The target is a bacterial protein annotated as containing a methanogen output domain.

Target sequence: MSEDWLAEALRNFQDAITKGTFEGIYSLDGEALDRVMHDQAEACVHAFVELFGIPADLDLDAFLEHMKYGGSSKVAIERDGNDILWREEHHGECMCPLVKRGVIRLDEKLCVCAINWLRMLVERHTDEPVRVELVESVAGGAENCTFRVRVGDE

Its binding site combines helical residues (E50, L51, F52, E65, H66, K68, Y69) with loop residues (G53, G70, G71, S72, K74). The binder is a 91-residue minibinder that meets this site mainly through its third and fourth helices.

Starting binder sequence: SKKEFIEELKRLAREVRELAKAEGLSKKEIKSLFAKEAQTILKSFGFNSENGKRAKIRIQSLAHHLAKPDVDLELVFEFIDFLFDDDDDDD

In silico complex, binder last:
Amino acid sequence: MSEDWLAEALRNFQDAITKGTFEGIYSLDGEALDRVMHDQAEACVHAFVELFGIPADLDLDAFLEHMKYGGSSKVAIERDGNDILWREEHHGECMCPLVKRGVIRLDEKLCVCAINWLRMLVERHTDEPVRVELVESVAGGAENCTFRVRVGDE
Amino acid sequence: SKKEFIEELKRLAREVRELAKAEGLSKKEIKSLFAKEAQTILKSFGFNSENGKRAKIRIQSLAHHLAKPDVDLELVFEFIDFLFDDDDDDD
Repeated sequence: MSEDWLAEALRNFQDAITKGTFEGIYSLDGEALDRVMHDQAEACVHAFVELFGIPADLDLDAFLEHMKYGGSSKVAIERDGNDILWREEHHGECMCPLVKRGVIRLDEKLCVCAINWLRMLVERHTDEPVRVELVESVAGGAENCTFRVRVGDE
Repeated sequence: SKKEFIEELKRLAREVRELAKAEGLSKKEIKSLFAKEAQTILKSFGFNSENGKRAKIRIQSLAHHLAKPDVDLELVFEFIDFLFDDDDDDD
């Protein structure tokens, strides 16, 4: 409204700081990168759960159904026993809001955040160990970001 | 239309908060009332089975926010727009 110029200026200021921060993060590797991306993913999970009001008491199957139908983007989820295939279908677009908004450039190191995000999110809904591996990603040149989630020891 | 559905949800959210204040409704009562009335609105707009499932779950997310004691209805309205005014899910 009448404050559009101030709101835009503040948004531009925040975006510039965020861009610079992520260029710094992209210069990291090894344990430093892993630590930053782990903590970032934890914050993203907390914000995501609060935004969508995801009940804490859903069992795993109910949670997966909630994500299949209730999220803001289309996710193809298929479960076969302890294996879950999780595919974000967005026409070659990365799922990260900062990338979608053009604030940060897409880099494969960002997928470390996505792996942790998905693992932590699923961990909320099972007592079993959770492992997530990246099958393919937009950052790596694929049309989709696809993850394989394993729940349980075997 | 989708726009009409969105406007009906916004009207319902406002009415539920007004009733909650007037009657002293609990968090559970607010969630239940909103969910029941939103289901009636959903049925009147004739969503197909898949979109109906999607709408029902999104209504639960809305009820979560609407039931907060310090709710800001303008933020709830923005969230309704965010949930239902995405992509080309027309019809």

All structures here are computer models, and every binding outcome is predicted from them rather than measured. Edits always refer to the binder, and each mutant is made from the running best and compared with it.

## Mutant 1

Q: Does H65Q damage the interface with the target?

A: No, it is predicted to benefit binding. In helix 3, histidine hydrogen-bonds to the backbone of target E50 and L51 and rests against L51. Glutamine gives up that packing but keeps the bonds, while binder H64 gains contact with target E50. The flexible amide may suit these backbone groups better than a ring does. This becomes the running best.

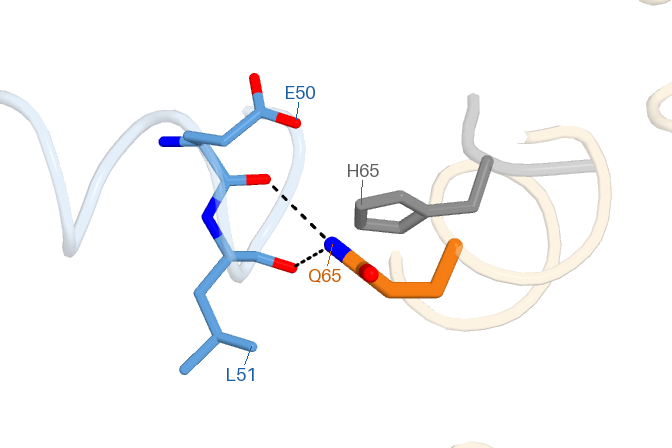
H65Q beside target E50 and L51, with the old side chain gray, the new one orange and target residues blue. Dashes in these pictures mark polar contacts in a single prediction; the text follows the consensus of the predictions, so the two can differ.

## Mutant 2

Q: Assess whether R54I, R58N and S61W together damage binding.

A: They do; predicted binding suffers greatly, and no reliable complex emerges. Before these helix 3 edits, R54 lies against target Y69, R58 bonds to the backbone of target G71, and S61 both touches target F52 and bonds to its backbone. Shortening the arginines could cost reach, and tryptophan may crowd the serine's spot, but no edit is isolated. The mutant is discarded.

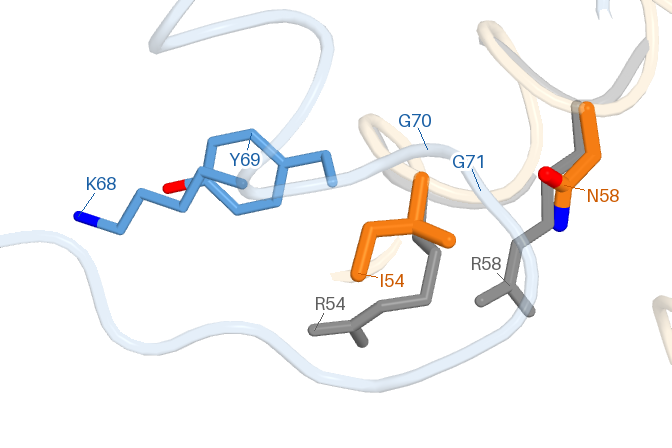
R54I and R58N laid onto the earlier design's pose, near target K68, Y69, G70 and G71.

## Mutant 3

Q: How do H64Y and D87E affect the thermodynamic favourability of binding?

A: It is predicted to go down. Tyrosine in helix 3 keeps histidine's contact with target E50 and G53 and its hydrogen bond to the E50 side chain, but loses the bond to the E50 backbone. Position 87, in the binder's acidic tail, has no lasting target contact either way. Either edit could be responsible, and the pair is set aside.

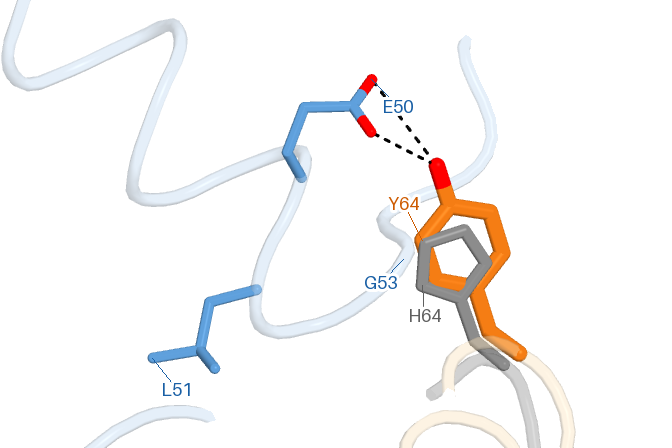
H64Y beside target E50, L51 and G53.

## Mutant 4

Q: Do K53N, Q60A, Q65R and D86Q weaken or strengthen the binder's grip?

A: They weaken it sharply in the prediction, leaving the binder's placement uncertain. In helix 3, K53 forms a salt bridge with target E65 and leans on Y69, Q60 grazes target H66, and Q65 bonds to the target backbone. Tail residue D86 has no stable contact. Losing the salt bridge or putting a long arginine at 65 could each matter. None is kept.

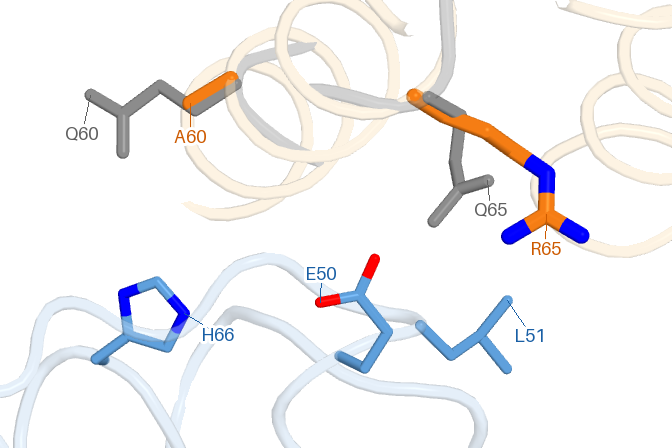
Q65R and Q60A laid onto the earlier design's pose, near target E50, L51 and H66.

## Mutant 5

Q: Do R58K and D90N leave binding intact?

A: Yes, predicted binding is essentially untouched. Lysine in helix 3 loses arginine's hydrogen bond to the backbone of target G71 and only brushes Y69 and G71. Tail position 90 makes no lasting contact before or after. The G71 bond thus seems dispensable. The running best stays as it is.

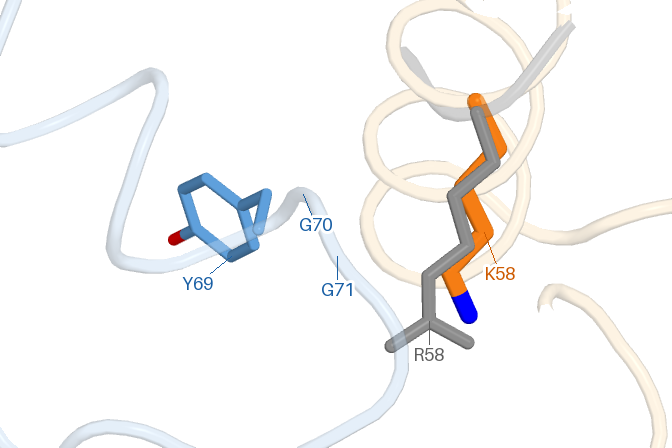
R58K beside target Y69, G70 and G71.

## Mutant 6

Q: Which binds more tightly, the mutant with K68A, D86V and D89N or the running best?

A: The running best, as modelled. Binder K68, in the loop after helix 3, loses its salt bridge with target E50, and tail residue D89 loses its own with target K74. Position 86 stays out of steady contact. Removing these charge pairs plausibly explains the decline, though their shares are unknown. The edits are dropped.

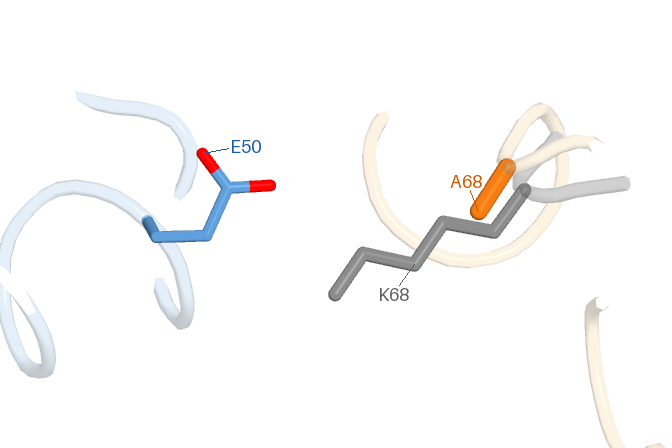
Binder edit K68A beside target E50.

## Mutant 7

Q: Do L62I and H64Y damage the interface?

A: No, they are predicted to benefit binding. Both lie in helix 3, where position 62 makes no lasting target contact. Y64 again hydrogen-bonds to target E50 and covers E50 and G53, without histidine's backbone bond. The same tyrosine fares worse alongside D87E, so the accompanying edit appears to matter, in a way the contacts do not explain. Both edits carry forward.

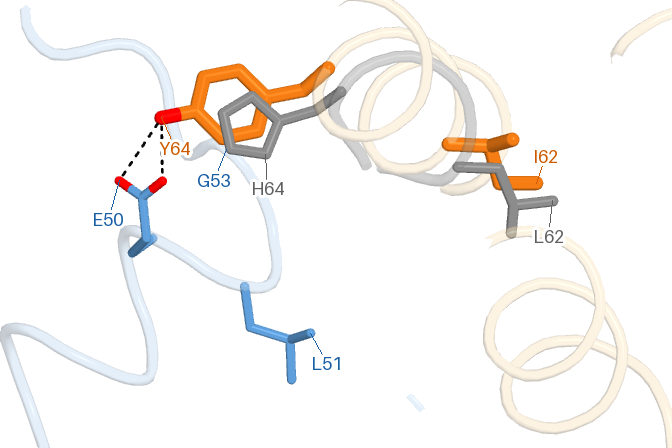
H64Y and L62I, with target E50, L51 and G53.

## Mutant 8

Q: Assess whether D85E and D91N damage binding.

A: They don't; predicted binding improves. Neither position 85 in helix 4 nor position 91 at the tail's end holds a target contact, before or after. Glutamate generally suits helices better than aspartate, but that is only a possible reason for the gain. Both join the running best.

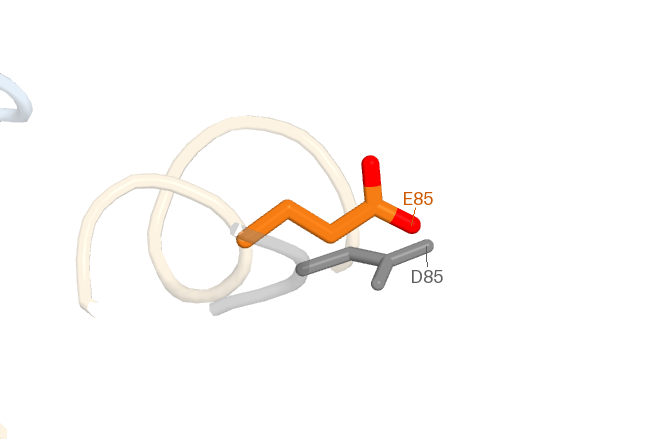
D85E, with no target residue close enough to be drawn.

## Mutant 9

Q: How do K31G, R58K and L75F affect the favourability of binding?

A: It is predicted to go up. Position 31 in helix 2 stays off the interface. K58 keeps arginine's contact with target G70 but loses the G71 backbone bond. In helix 4, F75 just reaches target L51, unlike leucine, and binder F82 gains contact with target F52. Since R58K makes little difference alongside D90N, better hydrophobic packing is a plausible but unproven cause. All three are kept.

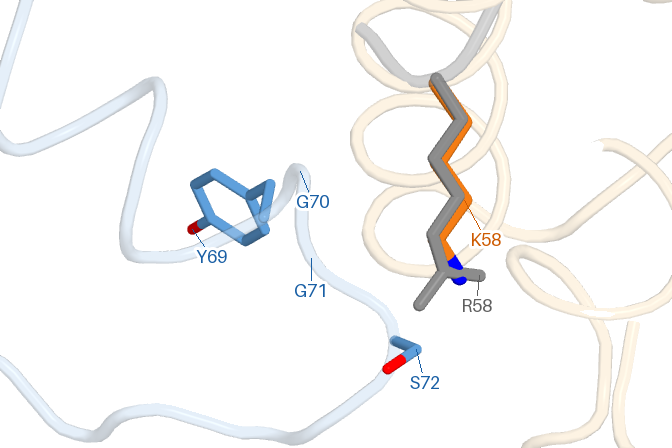
R58K beside target Y69, G70, G71 and S72.

## Mutant 10

Q: Do L25M, K56E, I57Y and D86G weaken or strengthen the grip?

A: They strengthen it, according to the model. In helix 3, I57 touches target H66, Y69 and G70, whereas Y57 spans E65, H66 and Y69. Its broad ring may suit this partly aromatic surface. Loop position 25 and helix 3 position 56 make no lasting contact, while G86 still grazes target S72 but no longer K74. The four edits share the credit and carry forward.

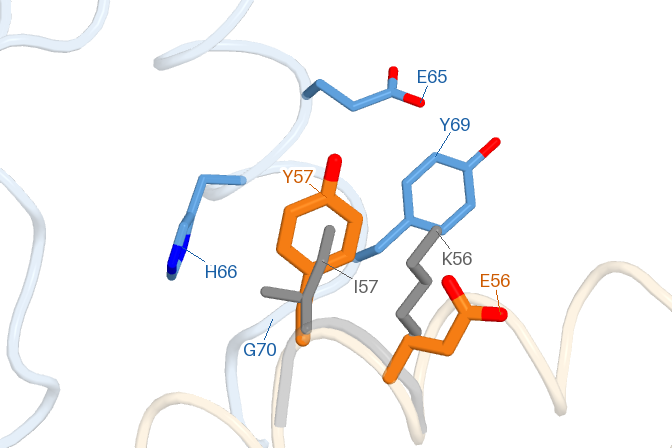
I57Y and K56E, with target E65, H66, Y69 and G70.

## Mutant 11

Q: Do binder edits E50W, Q65F and E85M leave binding intact?

A: No, they severely impair predicted binding, and the model cannot settle on a complex. Beforehand, binder E50 in helix 3 only skims target Y69, and E85 has no steady contact. Phenylalanine at 65 cannot make glutamine's hydrogen bonds to the backbone of target E50 and L51. That makes it a likely culprit, though not an isolated one. The mutant is discarded.

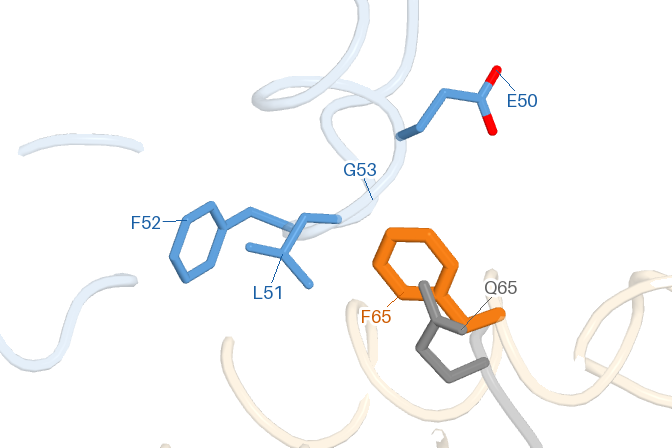
Q65F beside target E50, L51, F52 and G53.

## Mutant 12

Q: Which binds more tightly, the L83F mutant or the running best?

A: The running best is predicted to. Both side chains reach from helix 4 to target F52. With phenylalanine, binder K58 loses contact with target G70, although R54 gains a bond to the backbone of target K68 and D89 a salt bridge with target K74. The larger ring may shift the fit unfavourably despite these additions. Leucine stays.

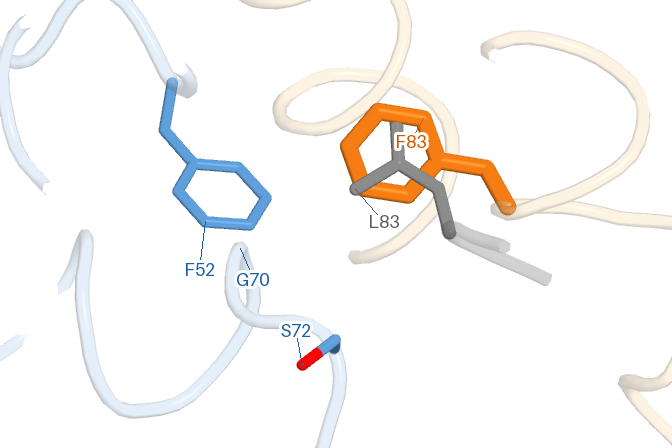
L83F beside target F52, G70 and S72.

## Mutant 13

Q: Do R54D, Y57L, Y64K and L83Q damage the interface?

A: Yes, predicted binding suffers badly, with no trustworthy placement of the binder. All four original residues touch the target: R54 at Y69, Y57 at E65, H66 and Y69, Y64 at E50 and G53, and L83 at F52. Reversing a charge, removing two rings and making a hydrophobic contact polar could all contribute. None is retained.

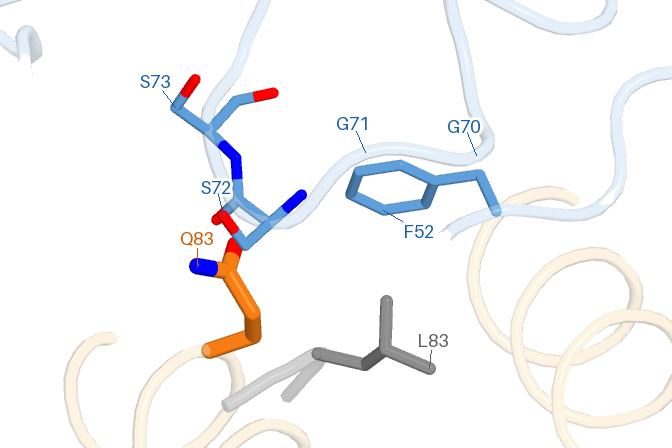
L83Q laid onto the earlier design's pose, near target F52, G70, G71, S72 and S73.

## Mutant 14

Q: Assess whether K58D and L83A damage binding.

A: They do; predicted binding falls steeply, and the modelled complex is unreliable. In the running best, K58 rests on target G70 and L83 on target F52. Aspartate is shorter and oppositely charged, while alanine may leave a gap beside F52. Either could explain the loss, and both are dropped.

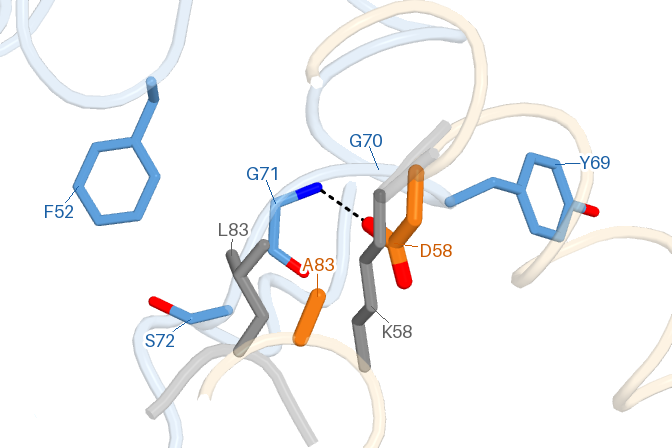
K58D and L83A, with target F52, Y69, G70, G71 and S72.

## Mutant 15

Q: How do binder edits Y64T and K68H affect the favourability of binding?

A: It is predicted to go down. T64 still touches target G53 but loses tyrosine's packing and hydrogen bond with E50. H68, shorter and mostly uncharged, loses the E50 salt bridge. Elsewhere, binder R54 bonds to the backbone of target K68, Q65 touches target L51, and G86 makes a backbone bond with target S72. These gains apparently cannot offset releasing E50, and the edits are not kept.

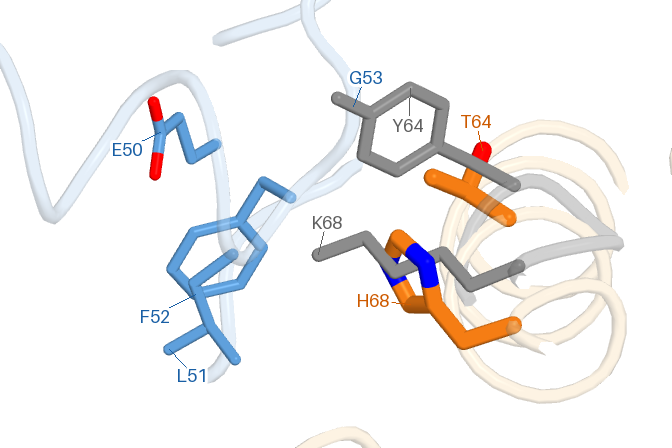
Y64T and K68H beside target E50, L51, F52 and G53.

## The overall best

Mutant 10 is the overall best, with a confidently modelled interface and far better predicted binding than the start. It carries L25M, K31G, K56E, I57Y, R58K, L62I, H64Y, H65Q, L75F, D85E, D86G and D91N.

Final binder sequence: SKKEFIEELKRLAREVRELAKAEGMSKKEIGSLFAKEAQTILKSFGFNSENGKRAEYKIQSIAYQLAKPDVDLEFVFEFIDFLFEGDDDDN

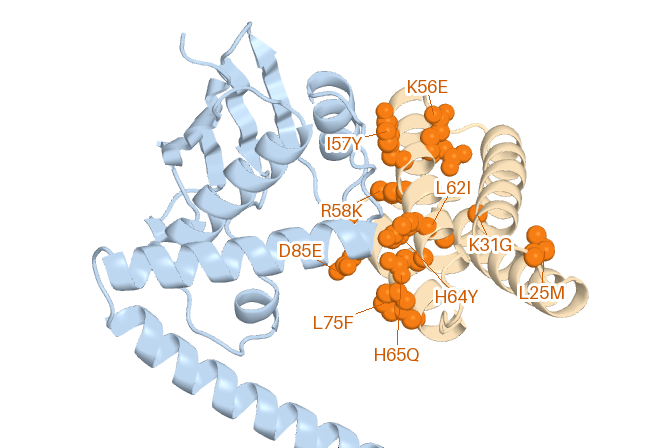
The final complex, with the target pale blue, the binder pale orange and side chains that differ from the start as orange spheres.

## What this target wants

Around target E50 and L51, the predictions favor polar partners: glutamine at binder position 65 for the backbone, a hydrogen-bonding ring at 64, and lysine at 68 for the salt bridge. Around target F52, they favor leucine at 83, with F79 alongside, F82 against nearby S72, and a small serine at 61 bonding to the backbone. Across target E65, H66, Y69 and G70, they favor tyrosine at 57 between long, positive side chains at 53, 54 and 58.

The predictions argue against phenylalanine at 83. Less certainly, because those edits come in groups, they also argue against small or polar residues at 83, bulky replacements at 61 or 65, acidic residues at 54 or 58, and giving up the salt bridges to target E50 and E65.